The target is a bacterial DUF5615 domain-containing protein, with the sequence: MKFMIDRCAGRRLAAWLRNNGHDVLEAHALGPDPGDEALLERAAAEGRVFITLDKDYGELIFLHRVSHSGLIRLPDLTMSERIALVEKLIKDYRSQMELGCVITIQAGRVRTSSPTDYRHQANDNHK

The starting design is a 72-residue minibinder: MIKKEEAEKELKKIIEEFAKKSEELKDVFYYALTFVEEKDFKKLLKFVKAFYENNGYEEFYKKVKELIEKVQ

Predicted complex (target, then binder):
């Protein structure tokens, strides 16, 4: 799969993902911080699931409707716990990641959003 | 005045009630639970205020704001 790893999510996670055959872009490698919206838009343009610890990305996606190709918002975990959680998510929630869902952990459980990508079709928004 | 644990319980109830009322916005309401479970009430209020500014739901905003203002 293709990922973008936020600065806060850690280089060891990025390395683990690469060692497991995933295409990973680390946000820090893009140079000076272009801002959260620009990172999400870059990830969307390249079809990358964005991995972060920062809750503020949910505001960009849900309230400001910034384009994205999926988000995984991780709780604050040790690096080994973080890697184990991401491994589980890729195994059990791959389809939701491919649909561009927002994935969070709430009360120790995985929650996924409904797919909301209007780009797939110029469909009806009857109301 | 109320304690954070009591506020957390009541905030979850409010969020779940409003999420049930709107299929279109349910995921947005449920995302707010992330702030509640981490007891990040300052960021929760910021998120809910932005939600009100973009989608309305004044009752939701007022209930959340009033509850957070009671936390010790």
């Amino acid at each position: 799969m293709k990922f973008m790893i936020d600065r806060c999510a850690g280089r060891r996670l990025a390395a683990w993902l690469r060692n497991n055959g995933h295409d990973v872009l680390e946000a820090h490698a893009l140079g000076p911080d272009p801002g959260d919206e620009a990172l999400l838009e870059r990830a969307a343009a390249e079809g990358r699931v964005f991995i972060t610890l920062d809750k503020d990305y949910g505001e960009l996606i849900f309230l400001h409707r910034v384009s994205h190709s999926g988000l995984i918002r991780l709780p604050d975990l040790t690096m080994s716990e973080r890697i184990a959680l991401v491994e589980k998510l890729i195994k059990d929630y791959r389809s939701q990641m491919e649909l561009g869902c927002v994935i969070t952990i709430q009360a120790g459980r995985v929650r996924t959003s409904s797919p909301t990508d209007y780009r797939h079709q110029a469909n009806d928004n009857h109301k | 005045m109320i304690k954070k644990e009591e506020a957390e319980k009541e905030l979850k109830k409010i969020i779940e009630e409003f999420a049930k009322k709107s299929e279109e916005l349910k995921d947005v309401f449920y995302y707010a639970l992330t702030f509640v479970e981490e007891k990040d009430f300052k960021k929760l209020l910021k998120f809910v205020k932005a939600f009100y500014e973009n989608n309305g739901y004044e009752e939701f905003y007022k209930k959340v704001k009033e509850l957070i203002e009671k936390v010790q």

All structures and changes in binding described here are predictions, not measurements.

The first variant makes the change F35→Y in the binder's second helix, where the phenylalanine rests against target K55. This is predicted to strengthen binding, and the variant becomes the incumbent, the design on which further changes are made and judged. The tyrosine keeps the packing and adds a hydrogen bond to the K55 backbone, so the gain probably comes from its hydroxyl group.

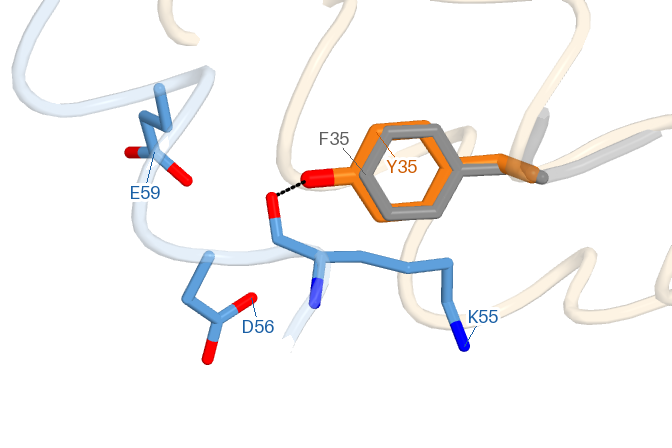
F35→Y beside target K55, D56 and E59, with the old side chain in gray, the new one in orange and target residues in blue. These views use one predicted model apiece and draw its polar contacts as dashes; the discussion ignores those that don't recur across predictions.

L33→V + F51→E alters a leucine in the second helix that touches target Q106 and a phenylalanine in the third that touches target L63. By the model, the variant is far less likely to bind, and it is discarded. No reliable complex emerges. Putting a carboxylate against a leucine is a plausible cause, although the valine may also contribute.

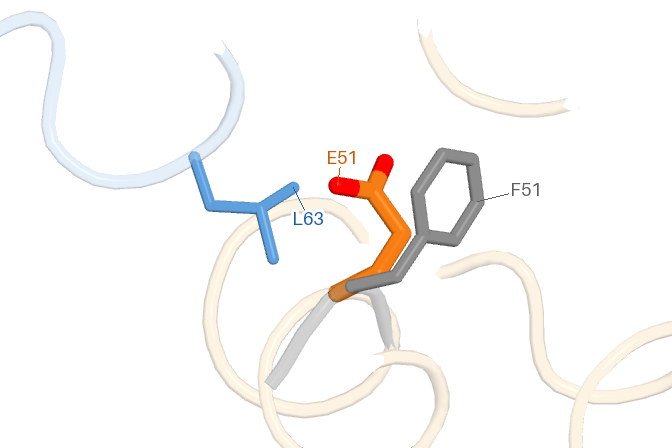
F51→E near target L63, with the variant superimposed on the incumbent's pose.

In V28→Y + Y35→V, the binder gives up a valine lying against target F62 and the tyrosine bonded to target K55. Predicted binding weakens sharply, so the incumbent stays. The binder cannot be placed with confidence. Crowding at position 28 or loss of the ring and hydroxyl at 35 could each be responsible.

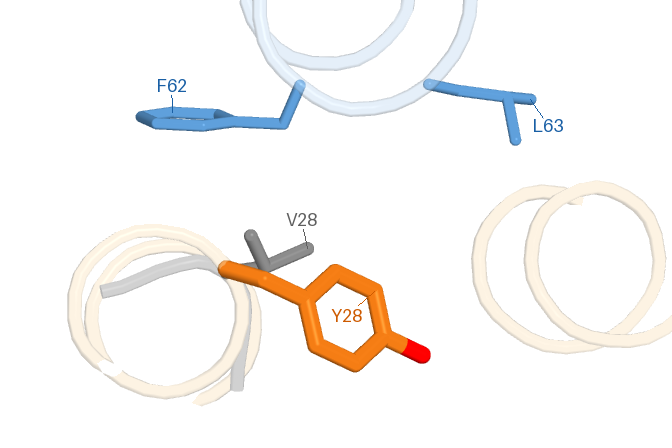
V28→Y with target F62 and L63.

T34→V + A50→L replaces a threonine that contacts target K55 and R73 and hydrogen-bonds to Q106, along with an alanine that only grazes target E59 and L63. The pair is predicted to strengthen binding and is carried forward. V34 loses the hydrogen bond but adds target T104 to its packing, while L50 settles against E59. Elsewhere, binder K46 forms a salt bridge with E59 and binder N54 bonds to the L63 backbone, although binder E37 stops packing against target A107. Fuller nonpolar packing may explain the gain, but neither change can be credited alone.

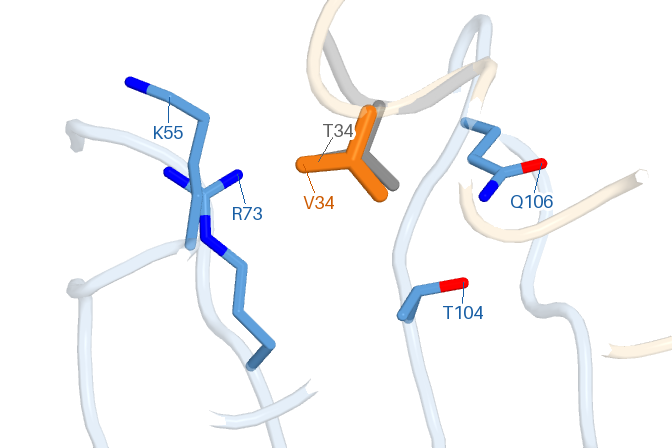
T34→V among target K55, R73, T104 and Q106.

Two adjacent binder tyrosines change in Y30→W + Y31→K. Y30 leans on target R111 and bonds through its own backbone to Q106; Y31 lies against target G58, F62 and T104 and hydrogen-bonds to the backbone of K55 and G58. The model finds binding much less likely, and neither change is kept. With no dependable pose the cause is uncertain, but a flexible, charged lysine seems a poor substitute for so enclosed a ring.

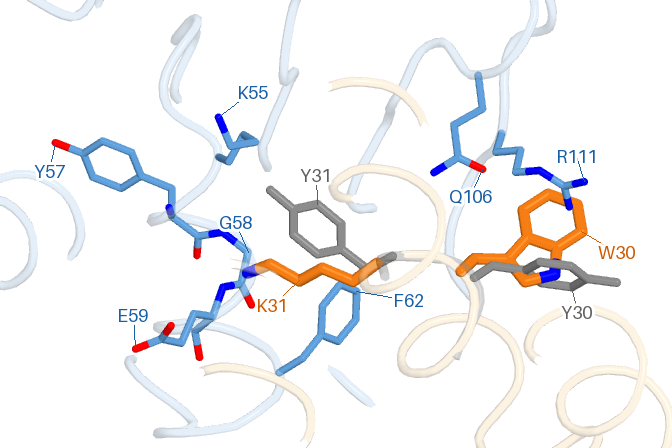
Y30→W + Y31→K overlaid on the incumbent's pose, near target K55, G58, F62, Q106 and R111.

E8→K + N54→I combines a first-helix position that has no stable target contact with the asparagine bonded to the backbone of target L63. This variant is more likely to bind, by the model, and becomes the incumbent. I54 packs against L63 in place of the hydrogen bond, and binder E37 regains its contact with target A107. Since K8 also makes no lasting contact, the hydrophobic pairing at 54 is the likelier explanation, though an effect of charge cannot be excluded.

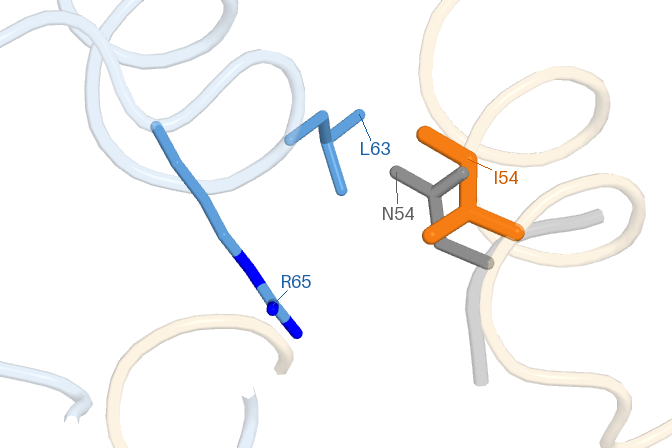
N54→I beside target L63 and R65.

V34→M + I54→L exchanges the valine that meets target K55, R73 and T104 and the isoleucine on target L63. Binding is predicted to weaken greatly, and the variant is dropped. L54 still touches L63, but M34 contacts K55 and Q106, leaving R73 and T104. Binder L33 and E37 lose their packing, although Y31 gains target V102. The longer methionine may fit poorly and displace the second helix.

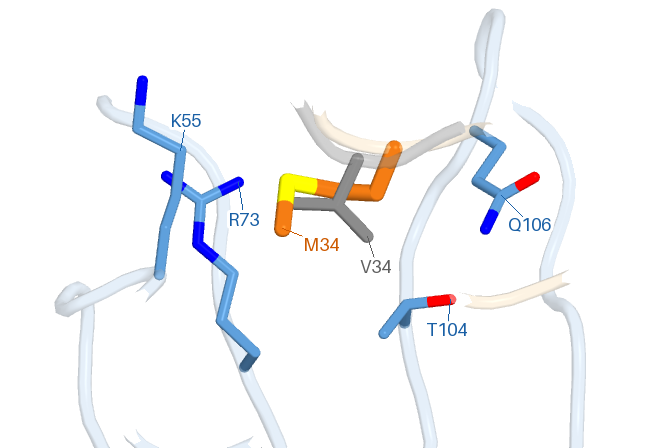
V34→M among target K55, R73, T104 and Q106.

Y31→E replaces only the tyrosine that packs against target G58, F62 and T104 and bonds to the target backbone. The predicted loss of binding is large, so Y31 stays. The glutamate still touches G58 and F62 and forms a salt bridge with target R73, but the tyrosine's hydrogen bonds disappear, as do those of binder D27 and Y30 and the packing of L33. A charge pair apparently cannot replace a ring that helps seat its neighbours.

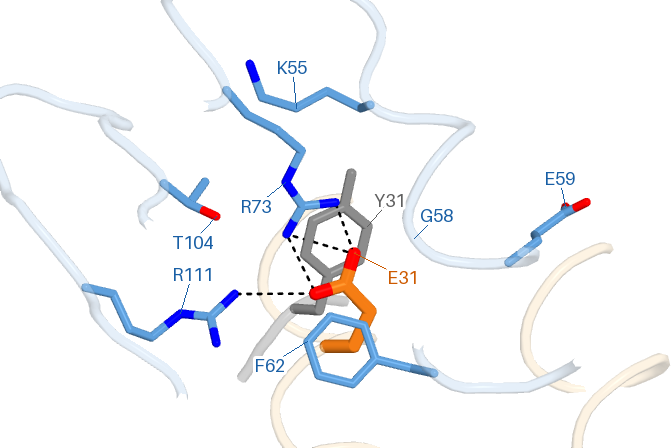
Y31→E with target K55, G58, F62, R73 and T104.

D27→Y + L33→H involves an aspartate that touches target F62 and S113 and bonds to the S114 backbone, and the leucine beside target Q106. The variant is less likely to bind, by the model, and is set aside. H33 retains the Q106 contact, whereas Y27 lies against target S113 and D117, without F62 or the hydrogen bond. Those losses suggest position 27 as the cause without isolating it.

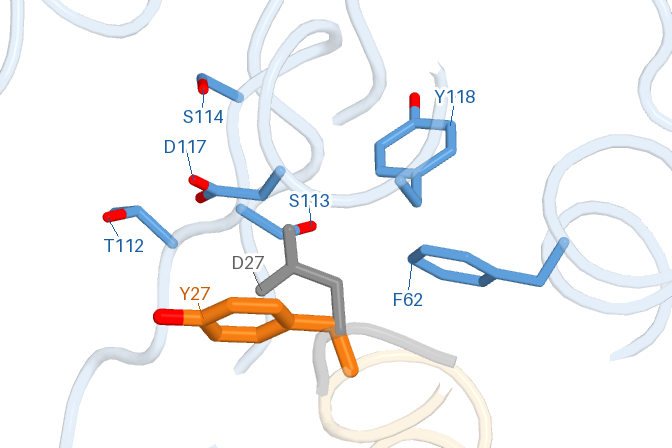
D27→Y near target F62, S113, S114 and D117.

V28→Y now appears alone, replacing the valine against target F62. It is predicted to weaken binding and is not adopted. The tyrosine reaches both F62 and L63, and binder Y31 and V34 gain contacts, but L33 loses target Q106 and L50 loses target H64. The larger ring seems to shift the interface, making some contacts at the expense of others.

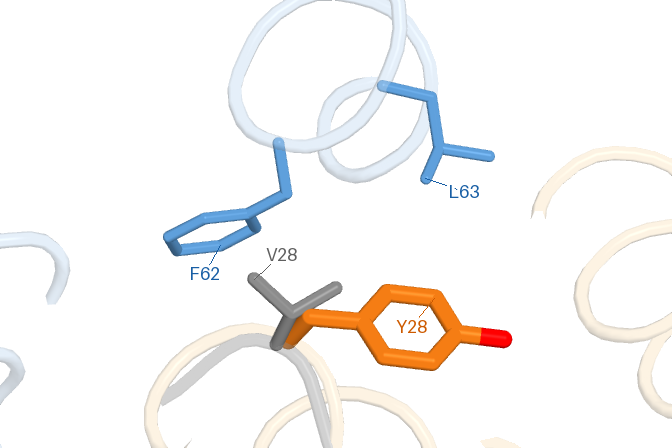
V28→Y alongside target F62 and L63.

D27→P + K43→E removes the aspartate bonded to target S114 and a third-helix lysine that forms a salt bridge with target D56. Modelled binding weakens, leaving the incumbent in place. P27 touches target F62 and Y118 but cannot supply the hydrogen bond, and E43 puts a negative charge close to D56. The missing bond and the repulsion could both contribute.

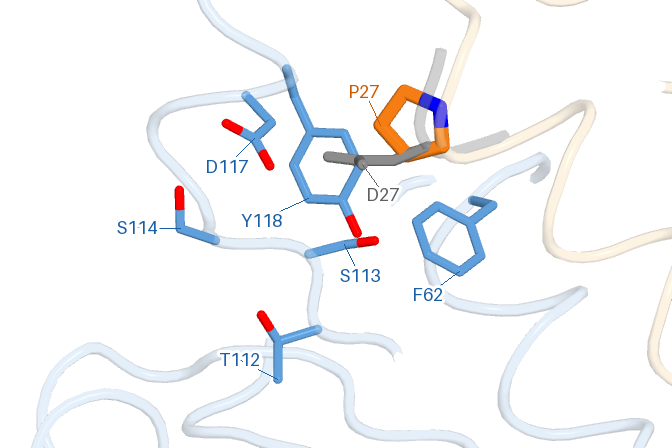
D27→P near target F62, S113, S114 and Y118.

Y35→K substitutes the tyrosine that packs against target K55 and bonds to its backbone. By the model, binding becomes far less likely, and the change is rejected. No trustworthy pose is found. Lysine presumably sacrifices the ring's packing while bringing a positive charge up to K55; the earlier variant with valine here also lacks that ring.

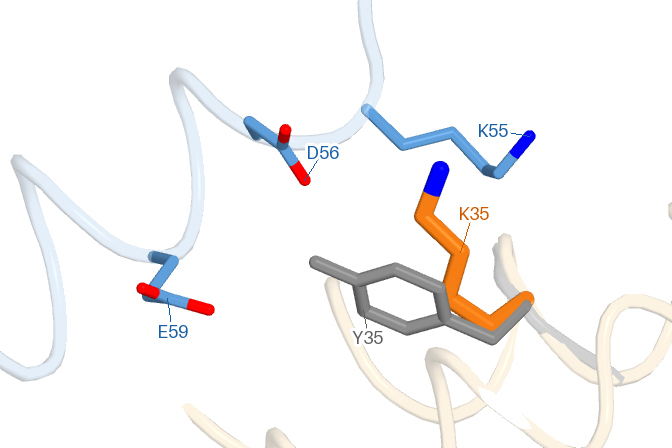
Y35→K placed on the incumbent's pose, beside target K55, D56 and E59.

E24→T + D27→T changes a loop glutamate with no persistent target contact and the aspartate that meets target F62, S113 and S114. The pair is predicted to weaken binding severely and is not retained. T24 reaches target H120, but T27 keeps only S113, and binder L33 leaves target Q106. As in the other replacements of D27, the S114 bond is missing, which may account for part of the loss.

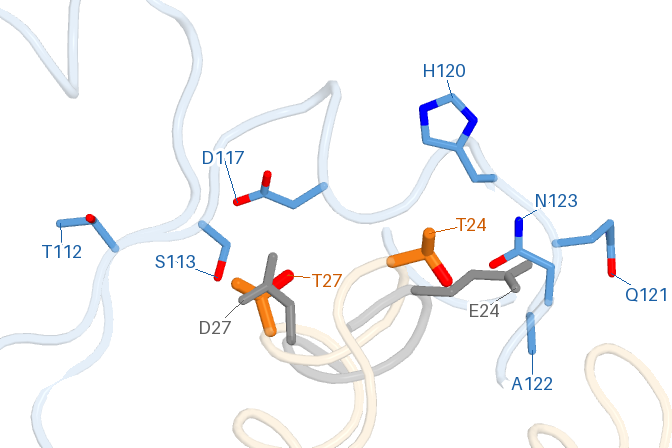
E24→T + D27→T with target S113, D117, H120 and Q121.

L25→Q alters a binder loop residue that has no consistent contact with the target. Predicted binding is essentially unchanged, and the incumbent keeps its leucine. The glutamine finds no stable partner either, suggesting that this position contributes little to the interface.

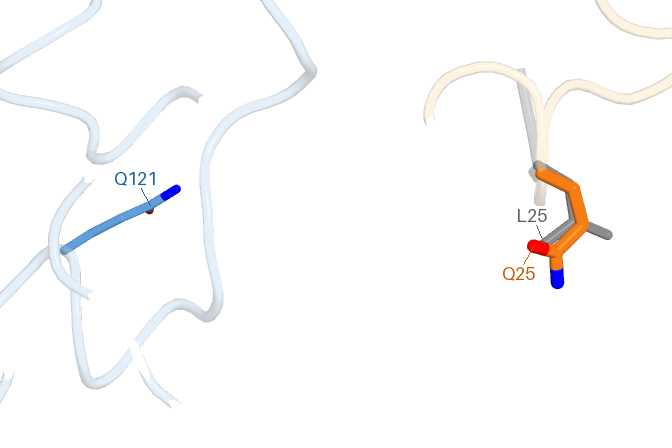
L25→Q with target Q121.

Y31→M + F47→L replaces the tyrosine set against target G58, F62 and T104 and a third-helix phenylalanine resting on target E59 and L63. The model makes this variant much less likely to bind, and both rings stay. Its position on the target is unresolved. Hydrophobic character alone appears insufficient at one or both sites, and methionine cannot reproduce the tyrosine's hydroxyl bonds.

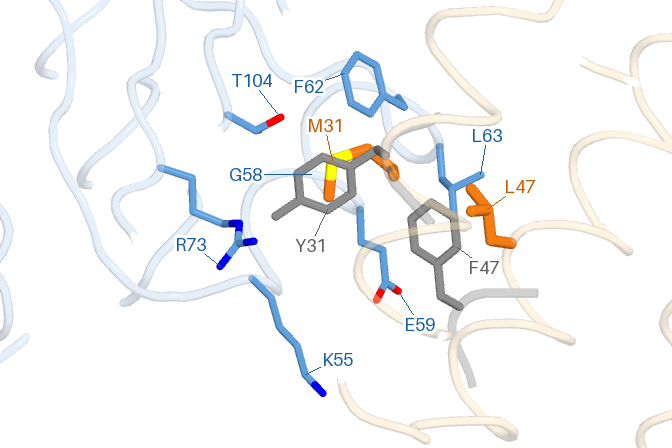
Y31→M + F47→L among target G58, E59, F62, L63 and T104.

E24→F + E38→Q removes two binder glutamates, the first without a regular target partner and the second salt-bridged to target K55 and R73. A large weakening of binding is predicted, and the incumbent stands. F24 packs against target H120 and Q121, while Q38 touches and hydrogen-bonds to K55 but forms no salt bridge. Binder D27 loses target F62 and S114 and lies near the like-charged D117, and binder K43 approaches target K55. Lost charge pairing at 38 is a likely cause, though the new ring at 24 may also disturb D27.

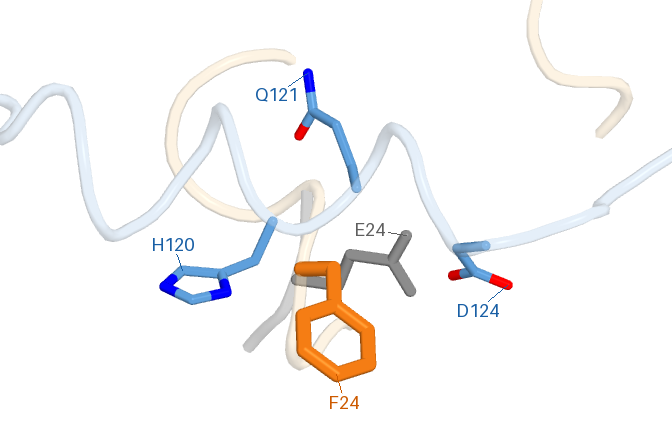
E24→F beside target H120, Q121 and D124.

Y30→F takes the hydroxyl from the ring that leans on target R111, at a position whose backbone bonds to target Q106. The variant is about as likely to bind as the incumbent, by the model, and Y30 is retained. F30 still packs against R111, although the backbone bond is no longer seen. The hydroxyl therefore seems dispensable here.

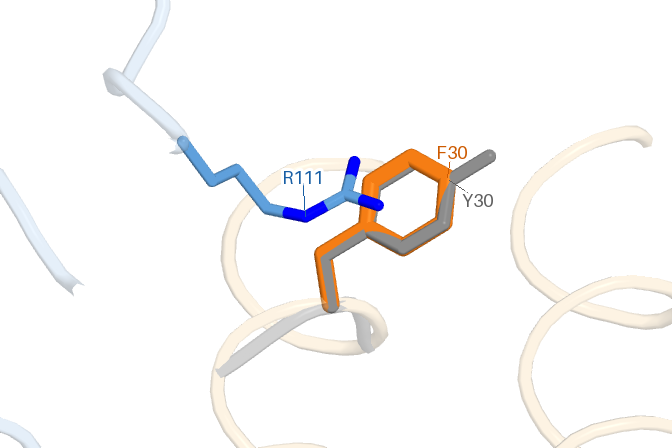
Y30→F against target R111.

The best design overall carries E8→K + T34→V + F35→Y + A50→L + N54→I. It has a confidently modelled interface and is predicted to bind far more strongly than the starting design. Its sequence is: MIKKEEAKKELKKIIEEFAKKSEELKDVFYYALVYVEEKDFKKLLKFVKLFYEINGYEEFYKKVKELIEKVQ

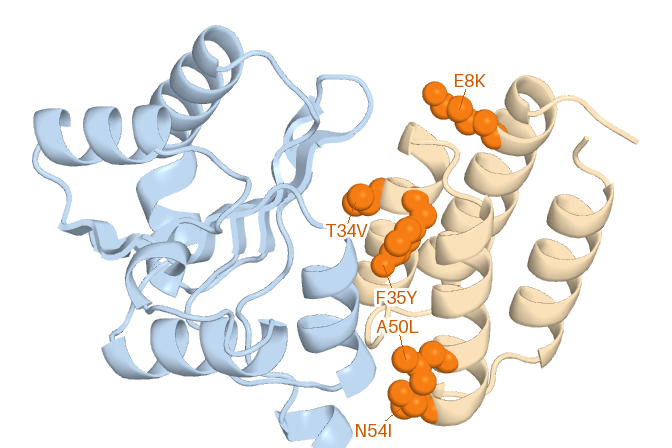
The final complex, with the target in pale blue, the binder in pale orange and side chains that differ from the start as orange spheres.

The predictions favor a binder whose second and third helices carry the interface. On the second, they favor tyrosines at 31 and 35, which combine ring packing with hydrogen bonds to the target backbone around K55 and G58. Compact valines suit position 28, against target F62, and position 34, against target K55, R73 and T104, while either tyrosine or phenylalanine serves at 30. On the third helix, the nonpolar F47, L50, F51 and I54 gather around target L63. The favored polar contacts are an aspartate at 27 for the backbone of target S114, acidic residues at 38 and 40 for target K55 (with 38 also reaching R73), and a lysine at 43 for target D56.

The predictions disfavor giving up the rings at 31 and 35, adding bulk at 28 or 34, replacing D27, placing a charge at 51, and neutralizing E38 or reversing K43. Single changes support these cautions at 28, 31 and 35; the others are inferred from paired changes and are less certain.